Side-chain swaps in a minibinder for a tautomerase family protein

The target is a tautomerase family protein from Actinomycetes.

Target sequence: MTRSVSWLWLHRPTGVYVGGAPADAPRYKVVPSVPEGRLDEQKRASVIAEVTEAILDAENGAWPRDASRIWVFPTEIPEGHWGGWGKIRPLATILARLTGDDTKRARALARERLAATRAEHARLP

Starting binder: MPFLAVEIYVSNPNDDDEDEEYYVYFDDLDEVESLLRELRGSSRREQFRELLEEYGDDGNYYVALAIAIALRIFRIVYFDDDLDIFQ

Co-folded model of the target and the binder:
């Protein structure tokens, strides 16, 4: 648990089809899995924008600069659904590790962030 | 156990067609903090080139790109005032 804080899975599919034909330029899909409470509207927008720009910068002109080739799906994992080491890992546990094992602070922050996230979602039709 | 998982799919018609799966992880917060500090003052192009030198053994462009993407996401998600990760 203390030995790893981020995992990255890189997939290189053999092909992607656009309108029924093989793509003629690189196609990217980026799917972050983030615990409930650590995203909000501004963070999702920042992830989408900054990942898109980083990819286009990395292409360095090898292809026309075209964001339509890049999809970013920031994905929220509901509280109680994050599993590690065979156990459910609550947001408070994750935050305690990130805040120097201050369990009281971590529980208060997790409660605050989960409430804020749920209020944000409730405002959507 | 990771606090962030990132899946990245890249298909380039000019490259080999074999499916590949890699994973990269960072052992602790000090490692992530150190890496983010090293990259903070650089342009996006320079940051990517530095990652290619460190992680892109055998010219593995997509691994270096994936790491650059994952680090930016980690910073946005966890590097904010309420956690004091870099205090």
């Amino acid at each position: 648990m203390t030995r790893s804080v981020s995992w990255l899975w890189l997939h290189r599919p053999t092909g992607v089809y656009v309108g029924g034909a093989p793509a003629d330029a690189p196609r990217y899909k980026v799917v972050p899995s983030v615990p409930e409470g650590r995203l909000d509207e501004q963070k999702r927008a920042s992830v989408i924008a900054e990942v898109t720009e980083a990819i286009l910068d990395a292409e360095n002109g090898a292809w026309p600069r075209d964001a339509s080739r890049i999809w970013v799906f920031p994905t929220e994992i509901p509280e109680g659904h994050w599993g590690g080491w065979g156990k459910i890992r609550p947001l408070a546990t994750i935050l305690a590790r990130l805040t120097g094992d201050d369990t009281k602070r971590a529980r208060a922050l997790a409660r605050e962030r989960l409430a804020a996230t749920r209020a944000e979602h409730a405002r959507l039709p | 156990m990771p606090f962030l998982a990132v899946e990245i799919y890249v298909s380039n018609p000019n490259d080999d067609d074999e499916d590949e799966e890699y994973y990269v992880y960072f052992d602790d917060l000090d490692e992530v903090e150190s890496l983010l500090r090293e990259l903070r003052g650089s342009s996006r192009r320079e940051q990517f080139r530095e990652l290619l030198e460190e992680y892109g053994d055998d010219g593995n462009y997509y691994v270096a790109l994936a790491i650059a993407i994952a680090l930016r996401i980690f910073r946005i998600v966890y590097f904010d005032d309420d956690l004091d990760i870099f205090q």

Every structure and binding outcome here is a computed prediction, with no affinity measurements behind it.

After I8V/S11Y/N12D/E20S, the binder's predicted affinity is maintained. Tyrosine at binder position 11, in the first strand, extends beyond serine's contact with target V16 to reach T14, G15 and A23. However, S20 gives up the salt bridge and backbone hydrogen bond to target R12, so gains and losses may cancel. The starting design remains the running best.

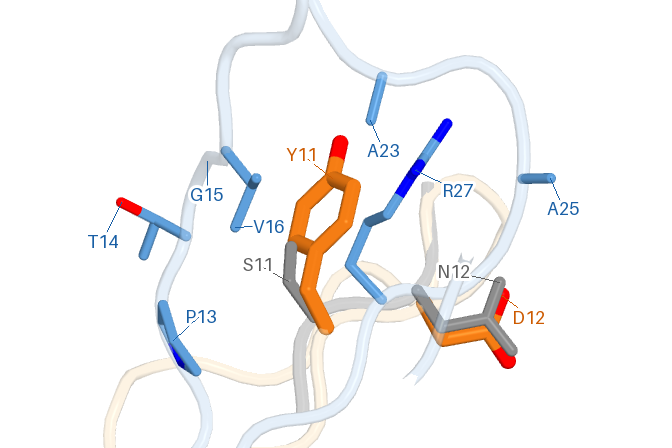
S11Y and N12D near target T14, V16 and A23, with old side chains gray, new ones orange and target residues blue. In every panel, a dashed line is a polar contact in that particular model; the text goes by what most predictions agree on, which may be fewer bonds.

Predicted binding after M1G/S11Y/E18N is better than that of the running best, and these swaps carry forward. Y11 lies along the target's P13 to V16 loop and A23, this time with binder E20 retained. Glycine sheds methionine's contacts with target W82, W85, R89 and I94, while binder P2 settles against W82 and G84. The broad tyrosine ring plausibly helps, though it brought no net gain in the previous combination.

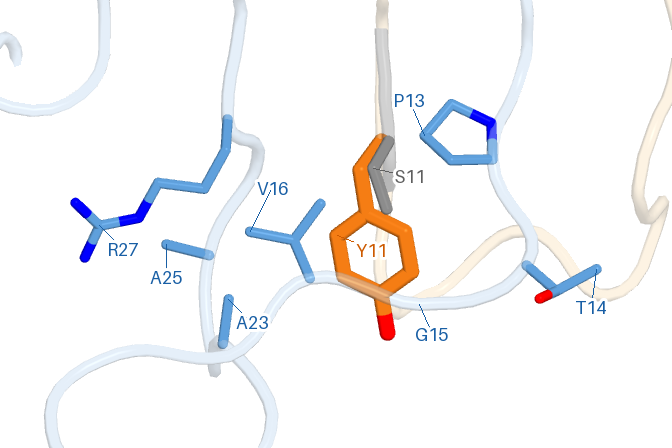
S11Y beside target P13, T14, G15, V16 and A23.

F74K/Y78I/D81E, placed in the running best, shifts predicted binding sharply for the worse. In the binder's third helix, F74 rests against target V5 and S6, and Y78 against R38, I94 and L98. Lysine finds no lasting partner, and isoleucine only grazes R38. E81 also loses aspartate's salt bridges to target R38 and K43, so both nonpolar contact and charge pairing suffer.

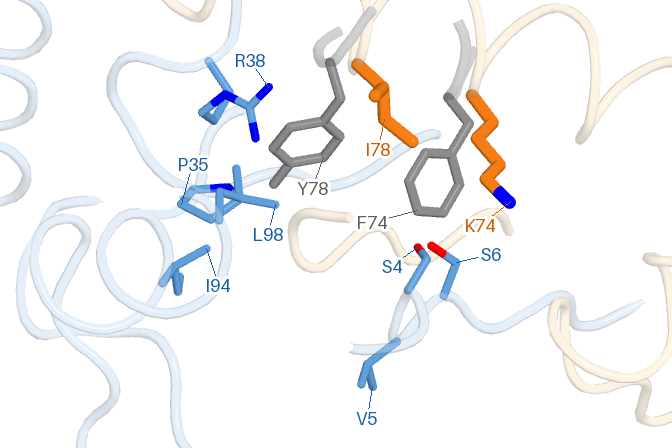
Y78I and F74K near target V5, S6, R38, I94 and L98.

The Y9W/Y23V/D27N variant is predicted to bind about as well as the running best. In the binder's first strand, tryptophan keeps tyrosine's contacts with target H11 and K29 and adds V31. Binder V23 still meets target W9, and N27 hydrogen-bonds to target S4. The added contacts bring no clear benefit, and the swaps are dropped.

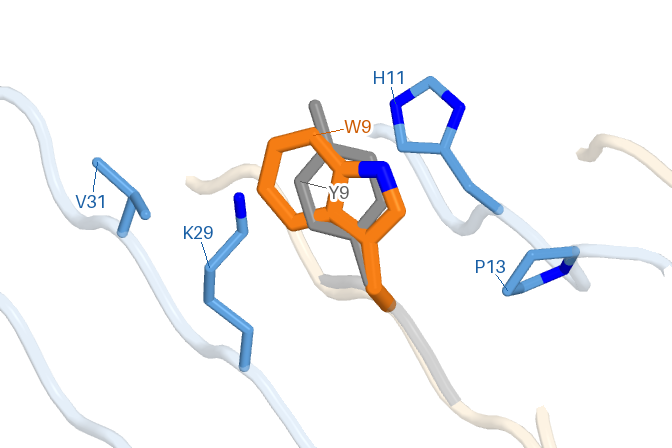
Y9W with target H11, K29 and V31.

A5Q/E20D/R45Q/I69K seems to diminish predicted affinity severely. Binder I69, in the third helix, sits against target V30, V51 and I55. Lysine loses V30 and brings a charge into this greasy patch, a likely cost. The shorter D20 also loses its bonds to target R12, and Q45 leaves target D57. A new hydrogen bond from binder Q5 to target W9 does not compensate.

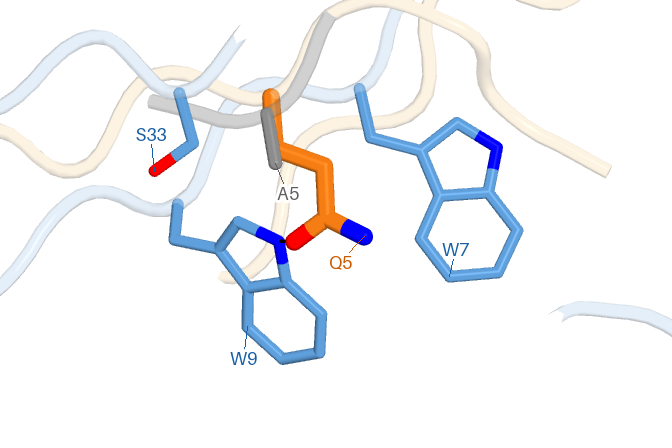
A5Q among target W7, W9 and S33.

Following V24T/F26M/R72Q/I76V, predicted affinity holds steady, and the running best stays. In the binder's second strand, T24 retains valine's contacts with target L8, while M26 stays on target S6 but loses V5 and L8. In the third helix, Q72 forfeits a salt bridge to target E50, and the smaller V76 keeps target K43 and V47 but not S46 or E50. The lost contacts appear dispensable here.

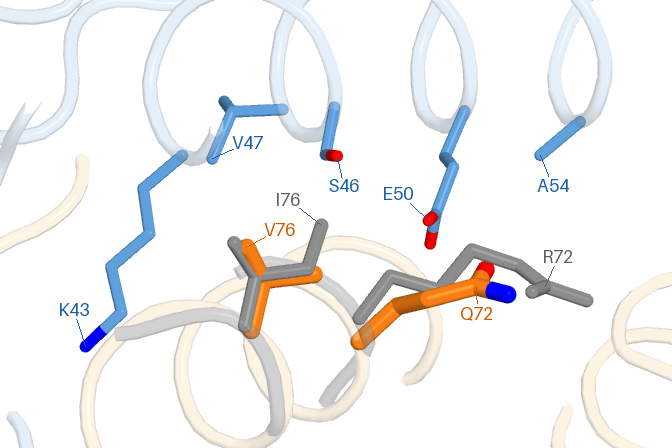
I76V and R72Q near target K43, S46, V47 and E50.

Modelled binding after L4Y/E21L/A66R is far worse than that of the running best. Binder L4 pairs its backbone with target V5 and W7, whereas tyrosine touches S6 and V34 and loses that pairing. L21 cannot make glutamate's hydrogen bonds to target W9 and H11. R66 puts a long, charged side chain against target L8 and L10, where a small alanine probably fits more comfortably.

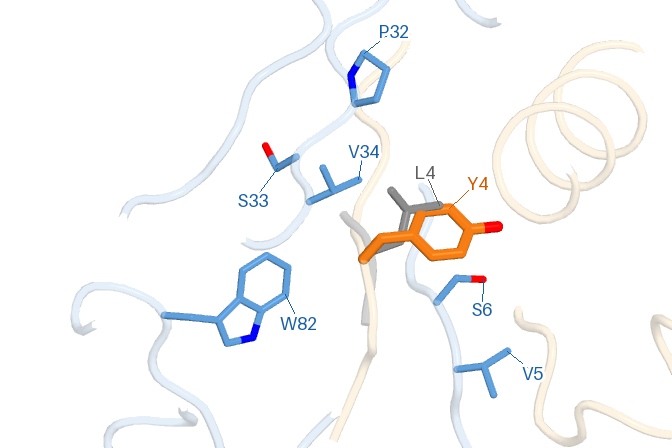
L4Y near target V5, S6 and V34.

D15N/E21N/D27K/I85K leaves predicted binding where it was, and is not kept. Binder N15 loses a loop salt bridge to target R12, while N21 trades contacts with target W9 and H11 for a hydrogen bond to R12's backbone. In the binder's tail, K85 lets go of target L98, T99 and L109. These contacts look like optional support.

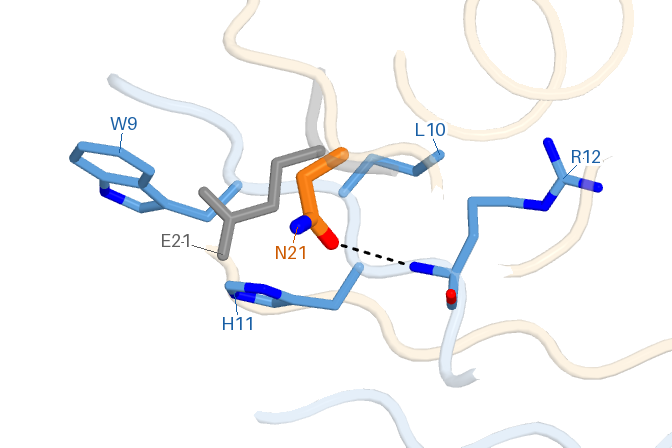
E21N beside target W9, H11 and R12.

The I8K/L65I/F74Y/V77I variant is expected to bind far less avidly than the running best. Binder K8 preserves the strand's backbone bonds but loses target V30 and sets a charge beside target L10. In the third helix, I65 moves from target I55 to A58, and Y74 loses target V5 and S6 despite adding only a hydroxyl. Several nonpolar contacts weaken together, so no single swap can take the blame.

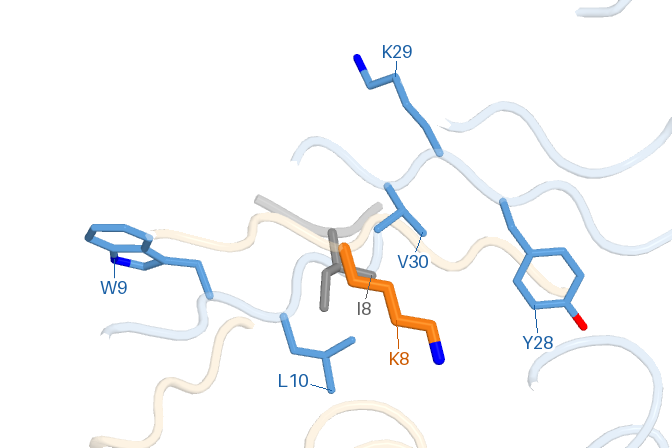
I8K near target L10, Y28 and V30.

V10I/R72P/I85V seems to leave predicted affinity intact, so the running best stands. Binder I10 makes the same contacts as valine with target L10 and Y28, suggesting room for another methyl group. P72 touches target E50 without a salt bridge, and V85 only brushes target L98 and R105. Again, binder R72 and I85 prove replaceable in the model.

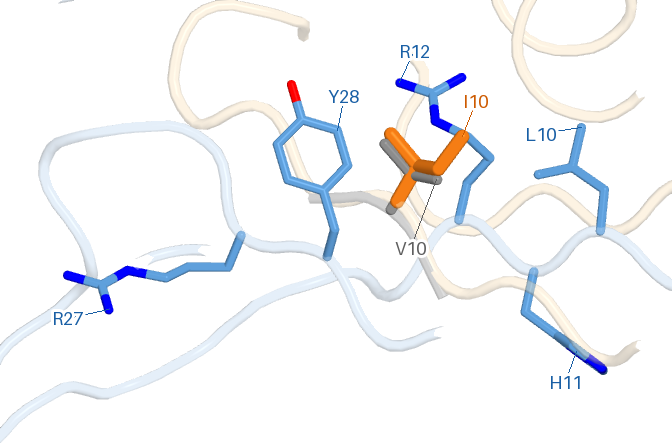
V10I with target L10, H11 and Y28.

Predicted affinity decreases following P2Y/E20L/Y23I/Y62E. With tyrosine at position 2, the binder's N-terminus rearranges: P2's contacts with target W82 and G84 vanish, and binder F3 leaves target R97 and L98 for P35, W82 and R89. L20 loses its salt bridge to target R12, while E62 gains one but gives up tyrosine's contact with target L10. The displaced terminus is one plausible cause.

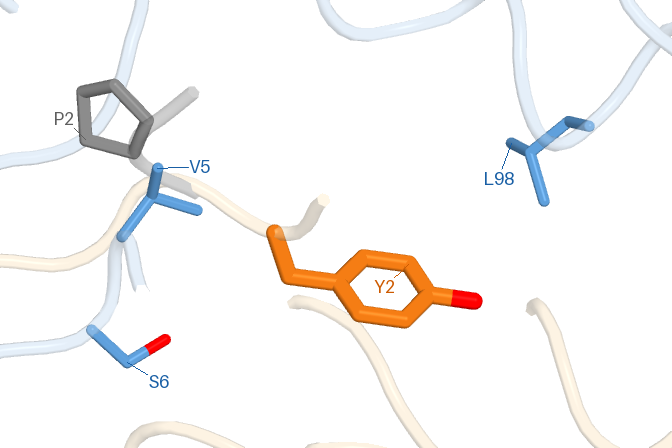
P2Y near target V5, S6 and L98, with the old binder laid onto the new pose.

Computed binding after L4H/V6L/I8V/I85L is worse than that of the running best. The first strand keeps its main backbone pairing, but binder H4 loses a hydrogen bond to target S6, and V8 trades target V30 for L8. The larger L6 adds contact with target L8 and P32, while L85 retains only target L109. These mixed changes do not clearly explain the decline.

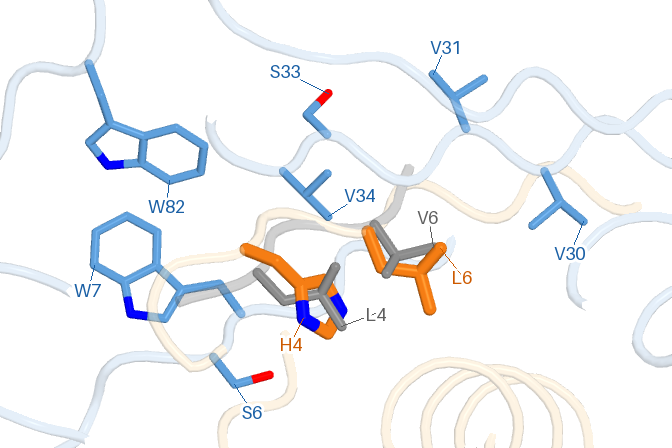
L4H and V6L near target S6, W7, V30 and V34.

Placed in the running best, Y9W/N14D/D27S leaves predicted binding unchanged and is set aside. Binder W9 again adds target V31, D14 loosens a loop contact with target W63, and position 27 remains marginal. Extra aromatic surface at position 9 still shows no advantage.

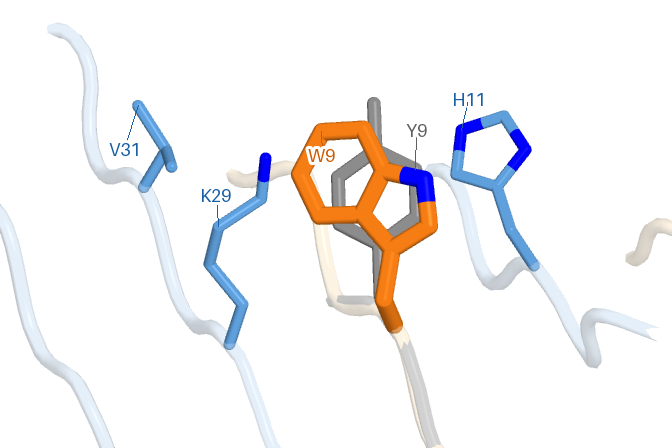
Y9W against target H11, K29 and V31.

The D15A/I69G/R75E variant is predicted to bind less avidly than the running best. Glycine removes the binder's side chain from target V30, V51 and I55, and may also destabilize the helix. A15 loses its salt bridge to target R12, and E75 replaces an attraction to target E50 with a like charge. Since D15 was replaceable earlier, the helix swaps are the stronger suspects.

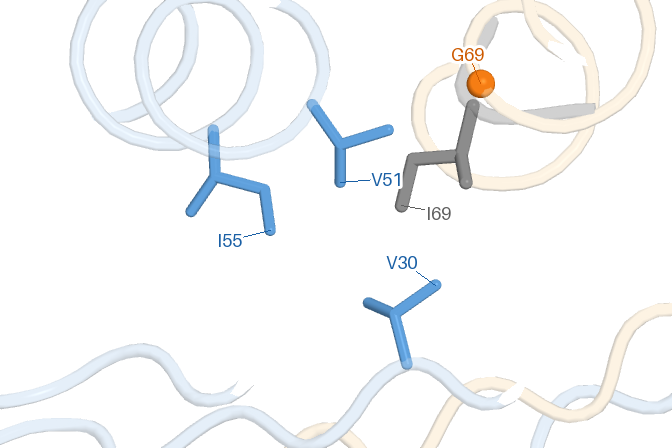
I69G opposite target V30, V51 and I55.

Y25L/F48L/F74G seems to diminish affinity in the model. Binder L25 keeps target W7 but loses S4, and L48, in the second helix, still touches target A58. G74 abandons target V5 and S6. Lysine, tyrosine and glycine at position 74 all lose this contact and all appear in variants predicted to be weaker, which suggests that phenylalanine matters, though none was tested alone.

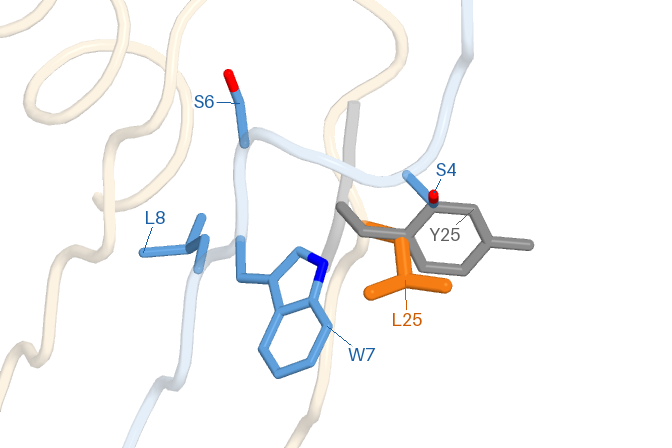
Y25L beside target S4 and W7.

Predicted affinity increases following A5V/I8V/Y23F/Y25D, which becomes the running best. Binder V5 adds contact with target W7 and W82, and F23 spans target W7 and W9 where tyrosine met only W9. D25 hydrogen-bonds to target S4 while staying against W7. Better nonpolar coverage of these tryptophans is a plausible explanation. V8 keeps isoleucine's contacts and has also appeared in variants predicted to be neutral or weaker, so it may simply be tolerated.

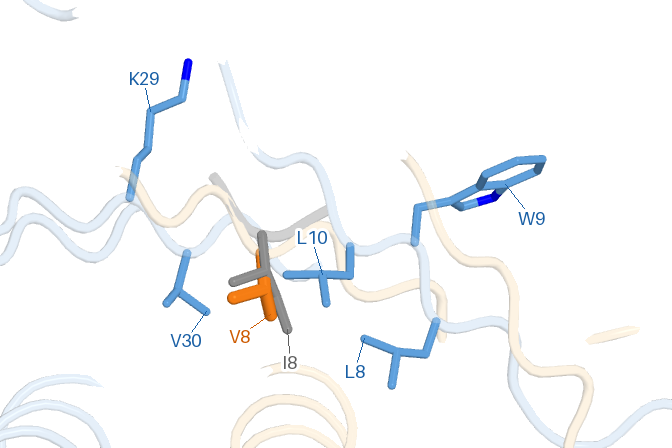
I8V near target W9, L10 and V30.

Predicted binding after F26D/D28V/Y61V is worse than that of the running best. Binder F26 ends the second strand, pairing with the backbone of target V5 and S6 and covering L8. Aspartate loses all of this and touches only S4. The earlier methionine kept the S6 pairing, so a large nonpolar residue may help seat the strand. Binder V61 also loses tyrosine's hydrogen bond to the backbone of target A58.

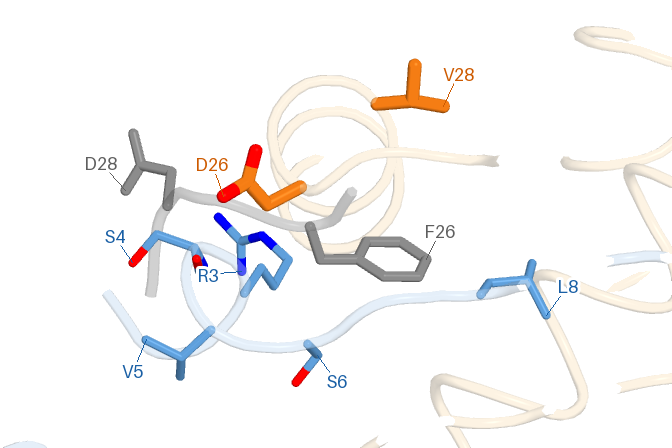
F26D and D28V near target S4, V5, S6 and L8.

P2V/E20T/D82I leaves predicted binding where it was, and is not carried forward. Binder V2 keeps proline's contacts and adds a backbone bond to target S4, which proline, lacking an amide hydrogen, could not donate. T20 retains backbone pairing with target R12 without the salt bridge. I82 exchanges salt bridges to target R38 and R113 for nonpolar contact with R38 and L98, apparently an even trade.

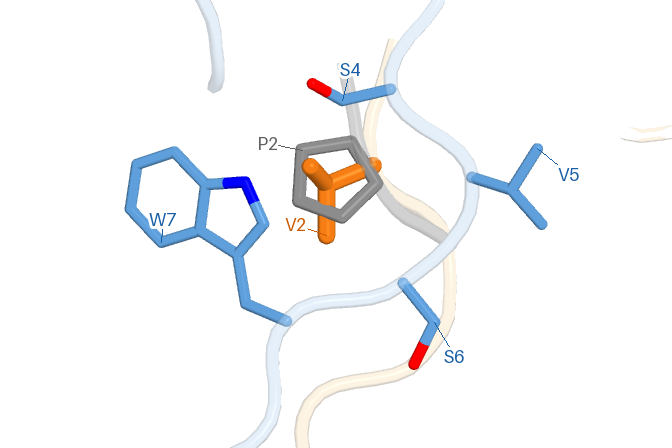
P2V beside target S4, S6 and W7.

The Y9E/E21T/I76L variant is expected to bind about as well as the running best, which stays. Binder E9 replaces the ring's contact with target H11 with a salt bridge to target K29, preserving backbone pairing. T21 still hydrogen-bonds to target H11, and L76 keeps target S46, V47 and E50. Position 9 evidently accepts quite different chemistries.

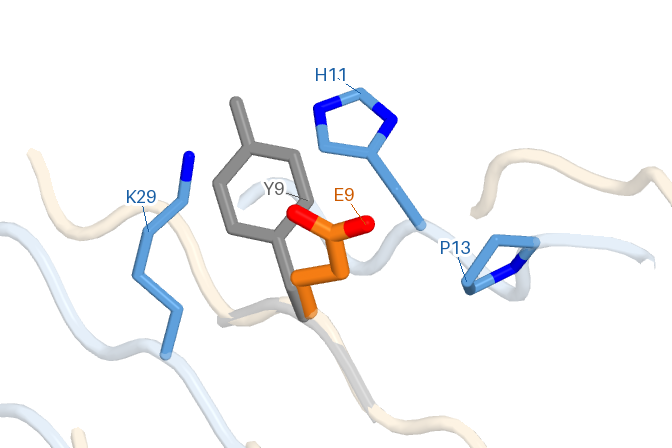
Y9E with target H11, P13 and K29.

The best design overall combines M1G/S11Y/E18N with A5V/I8V/Y23F/Y25D. It is predicted to bind far better than the start, with a confidently modelled interface.

Final binder: GPFLVVEVYVYNPNDDDNDEEYFVDFDDLDEVESLLRELRGSSRREQFRELLEEYGDDGNYYVALAIAIALRIFRIVYFDDDLDIFQ

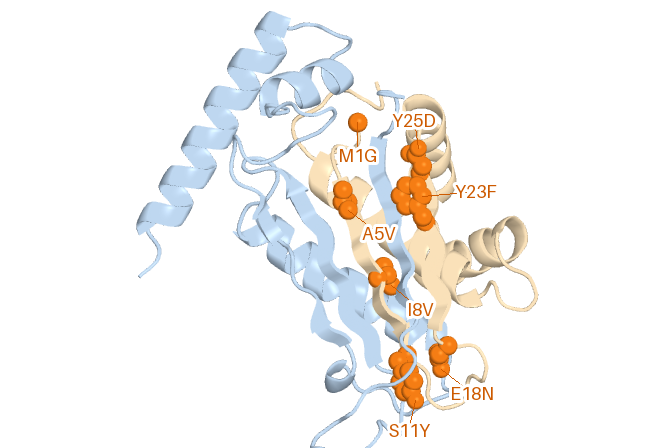
The final complex, with the target pale blue, the binder pale orange and side chains that differ from the start shown as orange spheres.

The predictions favor a binder whose strands, at positions 4 to 11 and 19 to 26, pair with the target's backbone along V5 to R12 and R27 to S33. Along these strands, they favor compact nonpolar residues at binder positions 5, 6 and 8, leucine at 4, tyrosine at 11 against the target's P13 to V16 loop, phenylalanine at 23 over target W7 and W9, aspartate at 25 near target S4, and a large nonpolar residue at 26. In the third helix, they favor alanine at 66, isoleucine at 69 against target V30, V51 and I55, phenylalanine at 74 against target V5, and tyrosine at 78 against target R38 and L98. Because swaps came in groups, each preference is an inference.

Binder positions 9, 15, 21, 27, 72, 76 and 85 tolerate change, and several peripheral salt bridges appear expendable. The predictions weigh against charges at binder positions 8, 26, 66, 69 and 74, glycine at 69 or 74, and bulky rings at 2 or 4 that disturb how the binder's N-terminus sits on the target.